# Shaping a nanobody against a plant hydrolase-fold protein

The target is an AB hydrolase-1 domain-containing protein from asterids, possibly a single domain of it.

Target sequence: MENIQHKYVEVRGLKLHVAEIETGPAVVFLHGFPEIWYSWRHQMIALSTAGFRAIAPDYRGYGLSEMPPEPEKTTFRDLIDDLLAILDSFGIPKVFSKFTA

Starting nanobody: QVQLVESGGGLVQAGGSLRLSCAVSGRTISDISVGWFRQAPGKEREFVATIDWLDIFTLYADSVKGRFTISRDTAKNMVFLQMNSLKIEDTALYYCAVNTGFILILNGDERLYDYWGQGTQVTVSS

Structure prediction before any mutation:
């Protein structure tokens, strides 16, 4: 029943991990610090049973994602840019994004 | 405990404009997603618009695209729905709703929203 897939997306020189259940409308789970995608595993399964596509990336330097060279210099903008690149890779429409208008 | 209070509804002629406001208390909107839904008499509640807590993604129902704009003011802890070119079909009770669970909502499913306001009535006349 549960079909959590693990994918890697090349983003701005880093290989970032994404956990995903590929069904239905997308919901993205953004973990806190120092958490990782695994914190969302139960919620992801529950949403997939309700017909949603659940997506939980690991931020750069967390979980199964690659550590950037200077992790202490990671900015909020870096995390947003990573997220946008991940969503592009997954084919999630940008036509409704504030940054794509 | 999160509370939502909508305002700005009223009677307006077709082609007119209204701006709805949603005042949020008990939680800063800087880390929550906010949406607007509406329910016309005898119909199921339907999605109108949502904005994520990162201010990156907005999503609109096809029926309101190009006419409605969702926005937020984190300093005032308020969310707005600017409604232009109003049609008789826009007549409904409008609700704001929020998700407090640190998720990005990329669809209009009301099951993803935790807290709801009482609604504000919008009536469009010809």

The starting design sits on a largely hydrophobic surface. Its CDR3 loop pairs with the target strand spanning A26 to F29 and reaches target F52, while CDR2 leans on the target's helical F76, I80, L84 and L87. Numbering is sequential along each chain, not an antibody scheme.

All structures and outcomes here are computed from modelled interfaces, not measured. Each design changes nanobody residues in the reference, the best design so far, and changes carry forward only when a new reference is named.

## L104E

In CDR3, L104 shares a backbone hydrogen bond with target V28 and nestles among V28, L30 and L83. What does glutamate do here?

Result: Predicted affinity decreases, and the pose is uncertain. Burying a charge among these nonpolar residues is probably costly.

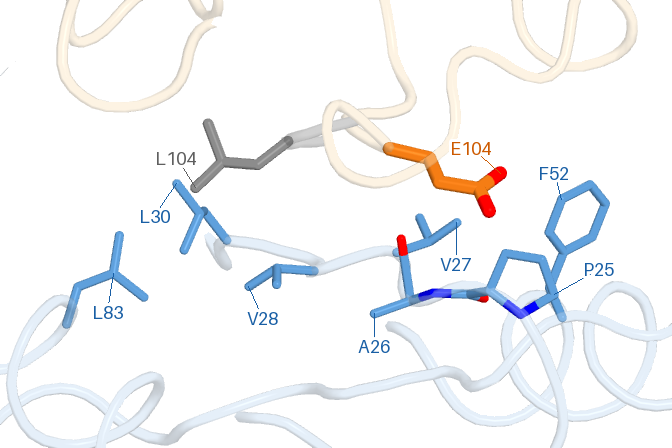
L104E laid onto the reference pose near target V28, L30 and L83, with the old side chain gray, the new orange and the target's residues blue. These views use one predicted model apiece and draw its polar contacts as dashes; only those that persist from model to model count as bonds in the text.

## F102Y + L106Y

CDR3's F102 makes a backbone hydrogen bond with target L30, and L106 touches target A26. How do tyrosines fare?

Result: The design is predicted to bind worse. No reliable pose emerges; added bulk or polarity at either position could be responsible.

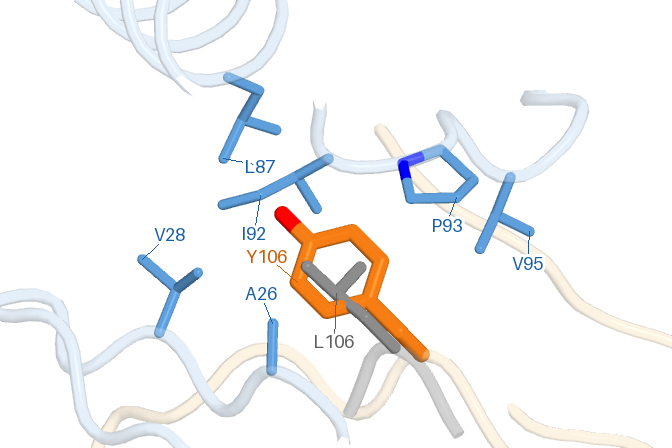
L106Y near target A26, V28, L87 and V95.

## E110D

E110 in CDR3 has no lasting target contact. Does shortening it matter?

Result: Predicted affinity is essentially unchanged. Aspartate keeps the charge and likewise makes no stable contact, which likely explains this.

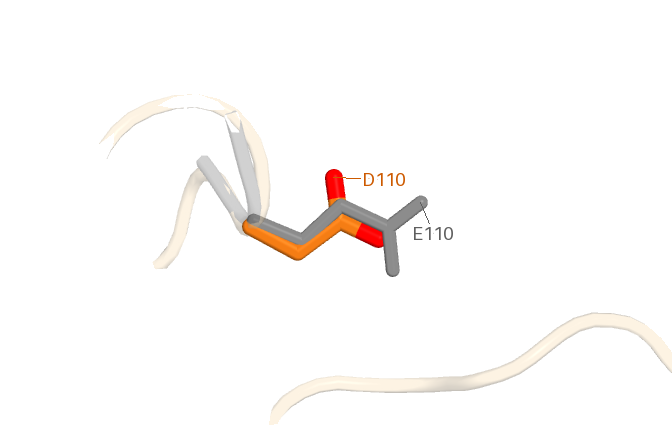
E110D, with no target residue close enough to draw.

## F102G + L112I

F102 bonds to target L30 through its backbone, and CDR3's L112 rests against target V27 and F52. What follows from glycine and isoleucine?

Result: The modelled interaction stays about as strong. The pose is uncertain, so contacts cannot explain why.

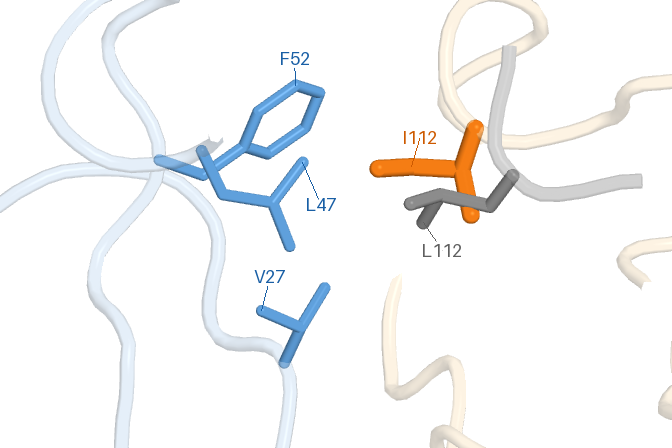
L112I near target V27, L47 and F52.

## L54P + I56L

In CDR2, L54 touches target F76, while I56 meets target I80 and F99 and hydrogen-bonds to S97 through its backbone. How do proline and leucine compare?

Result: Predicted binding holds about level. P54 still meets F76, and L56 keeps only I80. Retaining these helix contacts may be enough.

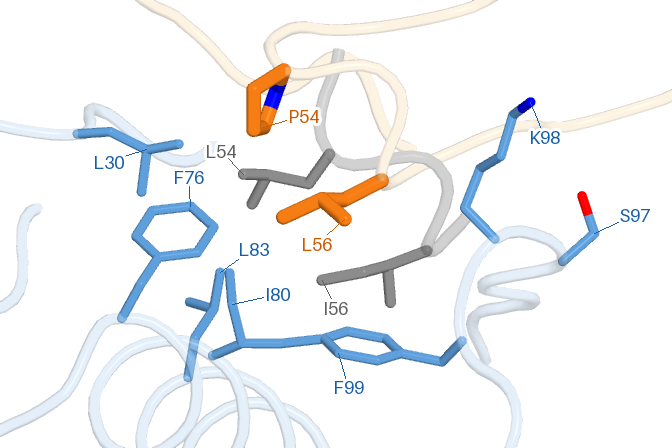
L54P + I56L near target F76, I80, S97 and F99.

## L112N

L112 lies against target V27 and F52. What happens with a polar side chain of similar size?

Result: This design is expected to be a weaker binder, with no dependable pose. An amide is probably a poor partner for these nonpolar groups.

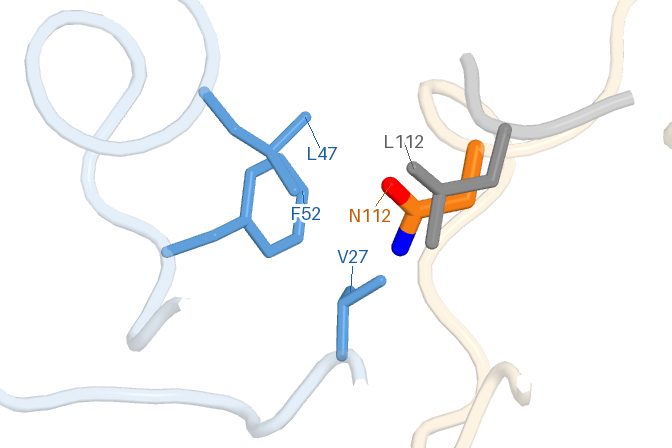
L112N near target V27, L47 and F52.

## L54F + F102R

L54 contacts target F76, and F102 has its backbone bond to target L30. What do a ring at 54 and a positive charge at 102 bring?

Result: The modelled interaction gets weaker. The nanobody's placement is unclear, and neither change can be singled out.

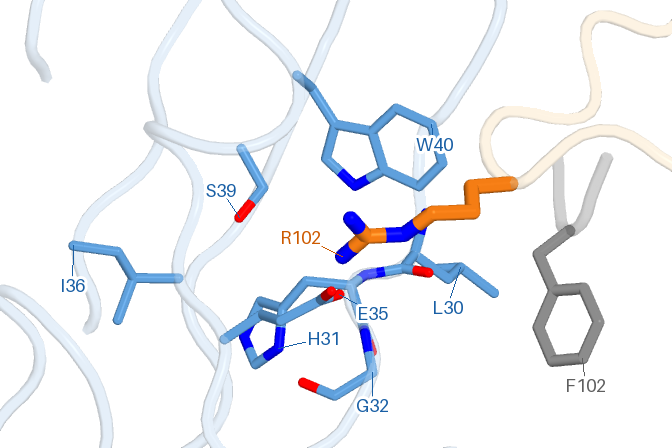
F102R laid onto the reference pose near target L30, E35 and W40.

## I103M + L104I

CDR3's I103 touches target V27 and F29. L104 bonds to target V28 and contacts V28, L30 and L83. Does reshaping these hydrophobic side chains matter?

Result: The pair is predicted to boost binding and becomes the reference. M103 keeps both partners; I104 keeps the backbone bond, but its side chain meets only L30. Nanobody L106 gains a backbone bond with target A26 and nanobody F57 reaches target V95, while F102 loses its bond to L30. The loop may sit better along the strand, though neither change is tested alone.

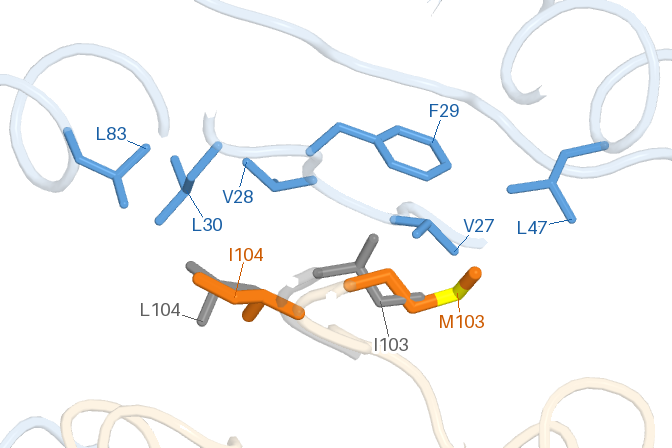
I103M + L104I near target V27, V28, F29 and L30.

## N107G + D109H

In CDR3, N107 touches target P25 and hydrogen-bonds to the A26 backbone, while D109 lies against target F52. How do glycine and histidine fare?

Result: Predicted affinity decreases, and the pose is unresolved. Glycine has no side chain to bond with A26, a possible cause, but histidine may also contribute.

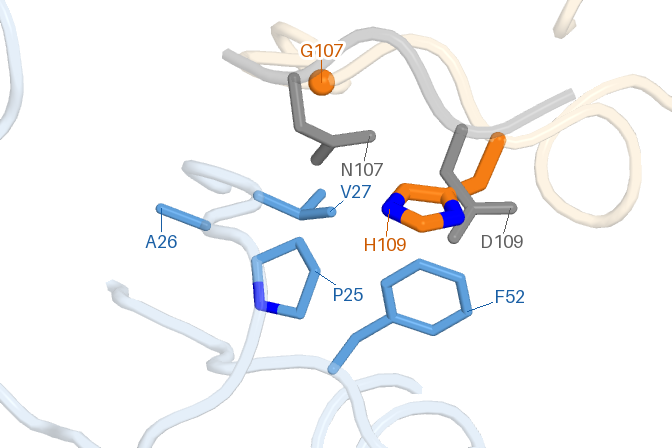
N107G + D109H near target P25, A26 and F52.

## D55F + N107D

CDR2's D55 forms a salt bridge with target K98, and N107 contacts target P25 and the A26 backbone. What if one acid is removed and another introduced?

Result: These changes are predicted to diminish binding, leaving no trustworthy pose. Phenylalanine cannot form the salt bridge, and aspartate lacks asparagine's hydrogen-bond donor; either could matter.

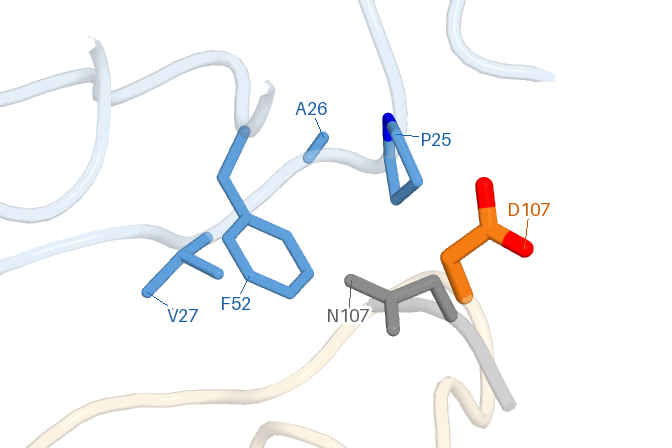
N107D near target P25, A26 and F52.

## F57L + D109M

CDR2's F57 sits against target L83, L84 and V95, and D109 against target F52. How do leucine and methionine compare?

Result: The design is expected to be a much weaker binder. Its pose is uncertain, though leucine may underfill the ring's space.

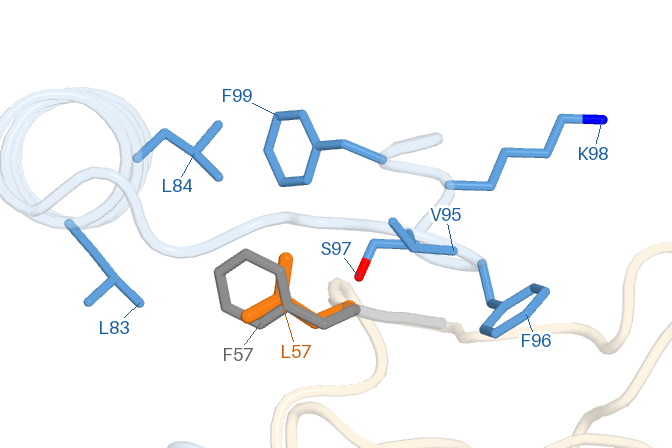
F57L near target L83, L84 and V95.

## L54M + D55F

L54 now only grazes target L30, while D55 pairs with the charge of target K98. What do methionine and phenylalanine do?

Result: The modelled interaction gets stronger, making this the reference. M54 reaches target L30 and F76, while F55 merely brushes K98. Nanobody I104 regains side-chain contact with target V28, and I56 loses target F99. Better nonpolar packing may outweigh the lost salt bridge, which casts suspicion on N107D in the earlier pair.

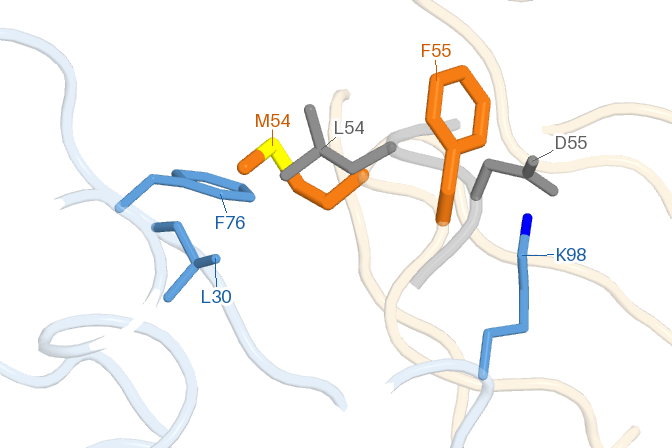
L54M + D55F near target L30, F76 and K98.

## D109A

D109 rests on the ring of target F52. What does trimming it to alanine do?

Result: Predicted affinity increases greatly, and this becomes the reference. A109 still touches F52, although nanobody M54 loses target L30 and L112 loses target V27. The likely benefit is removing a charge from a nonpolar contact without adding bulk.

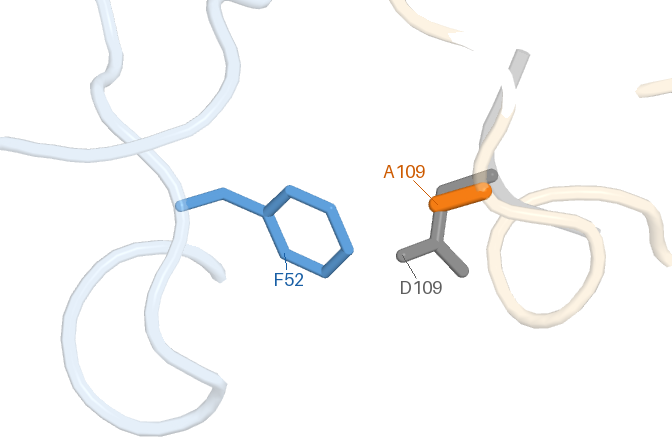
D109A beside target F52.

## V34I + L106I

V34 in CDR1 has no persistent target contact. L106 bonds to the backbone of target A26 and fits among A26, V28, L87 and V95. How does isoleucine serve at both positions?

Result: The design is predicted to bind far worse, without a settled pose. Branching closer to the backbone may spoil the fit at 106, though V34I could contribute.

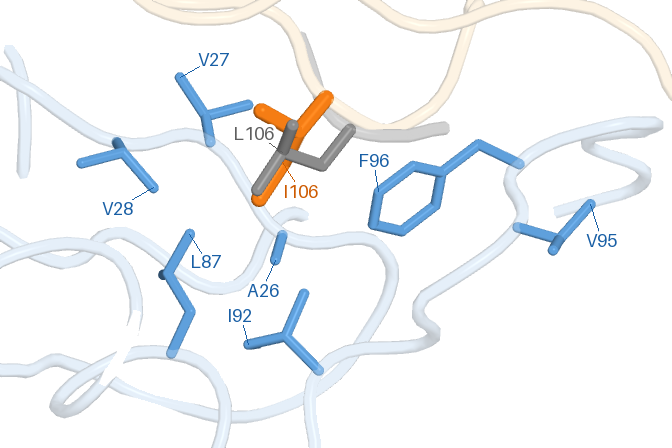
L106I near target A26, V28, L87 and V95.

## G101L + L106I

CDR3's G101 lightly contacts target F29 and W40, and L106 occupies the same pocket by target V28 and L87. What happens with this pairing?

Result: The modelled interaction gets much weaker, and the pose is again unreliable. L106I is the shared suspect, but leucine at 101 might also crowd the loop.

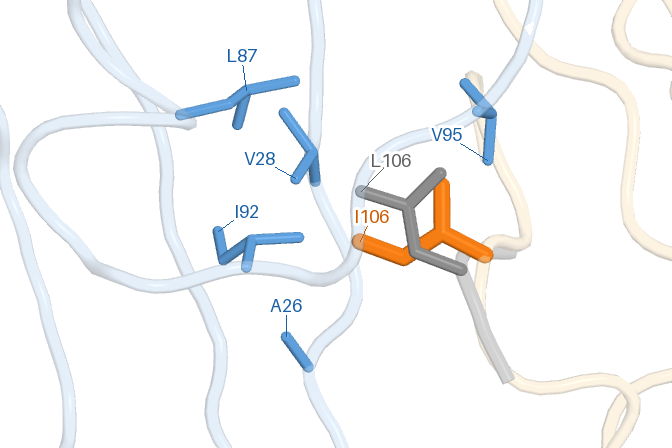
L106I among target A26, V28, L87, I92 and V95.

## F102V + A109L

F102 now lies against target W40, and A109 against target F52. What if the first shrinks and the second grows?

Result: Predicted affinity decreases sharply, with no clear pose. Lost aromatic contact or crowding at F52 could explain it. Every design with a bulkier residue at 109 has fared worse, though each carried another change.

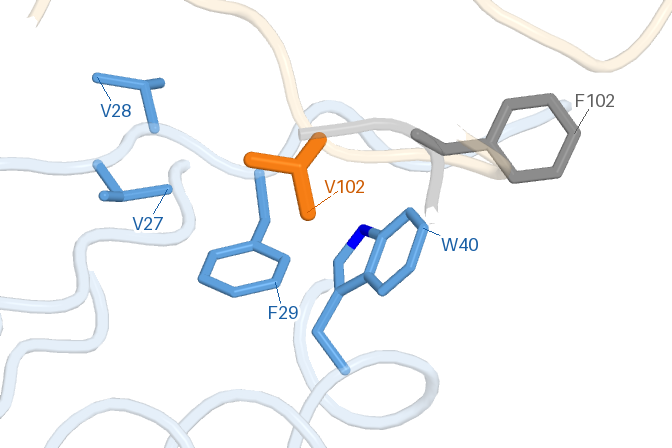
F102V near target F29 and W40.

## F55G + L59F

In CDR2, F55 now rests along target K98, and L59 skims target V95. What does moving the ring from 55 to 59 do?

Result: This is expected to be a weaker binder. G55 hardly reaches K98, while F59 meets target K94. Nanobody I56 gains target F76, and F57 trades target L87 for I80. The new contacts may not repay those lost.

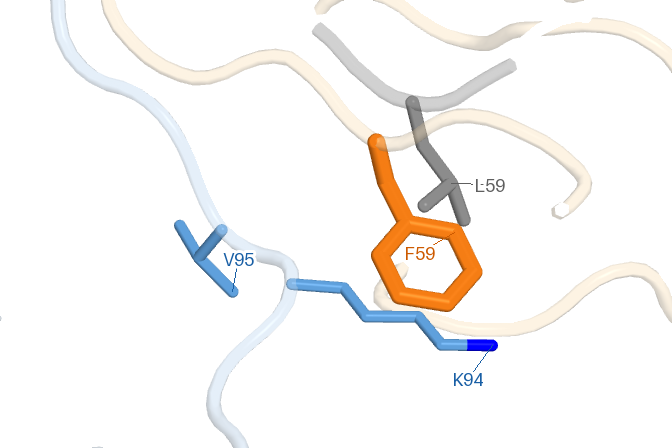
L59F near target K94 and V95.

## F57L

F57 is surrounded by target L83, L84, L87 and V95. How does leucine fare on its own?

Result: The change is predicted to diminish binding severely. L57 only grazes target L84 and F96, suggesting that this pocket needs the ring's size and shape. This could also account for the outcome of F57L + D109M.

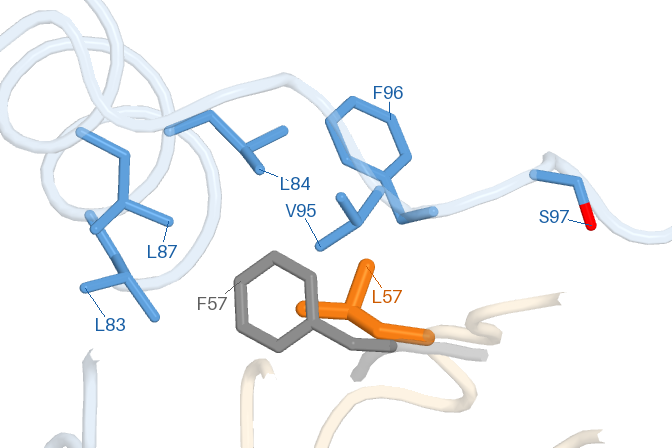
F57L near target L83, L84, L87 and V95.

## The final design

The best design carries L54M + D55F + I103M + L104I + D109A. It has a confidently modelled interface and is expected to be a far stronger binder than the start.

Final sequence: QVQLVESGGGLVQAGGSLRLSCAVSGRTISDISVGWFRQAPGKEREFVATIDWMFIFTLYADSVKGRFTISRDTAKNMVFLQMNSLKIEDTALYYCAVNTGFMIILNGAERLYDYWGQGTQVTVSS

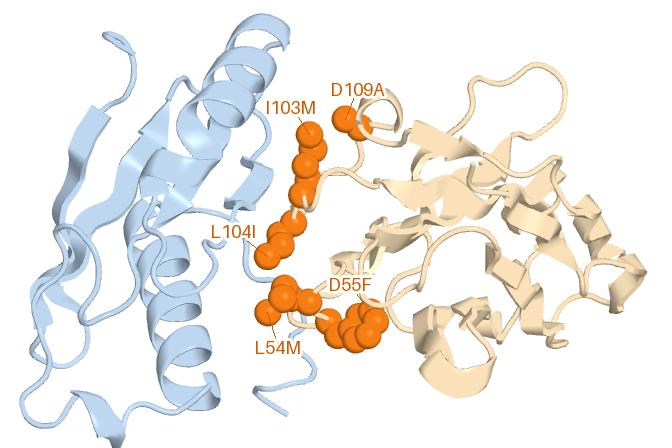
The final complex, with the target pale blue, the nanobody pale orange and side chains that differ from the start as orange spheres.

## What this target wants

The predictions favor a hydrophobic CDR3 paired with the target strand, with nanobody I104 and L106 making backbone bonds to V28 and A26, and M103 covering V27, F29 and L47. Near target F52 they favor small, uncharged alanine at 109 and a nonpolar residue at 112. In CDR2 they favor phenylalanine at 57 against target L83, L84, L87 and V95, with nonpolar residues at 54 and 56 meeting F76 and I80. A salt bridge to target K98 appears dispensable.

The clearest things to avoid are glutamate at 104, aspartate at 109, asparagine at 112 and leucine at 57. More tentatively, because the evidence comes from paired changes, the predictions favor keeping L106 and N107 and avoiding bulk at 109.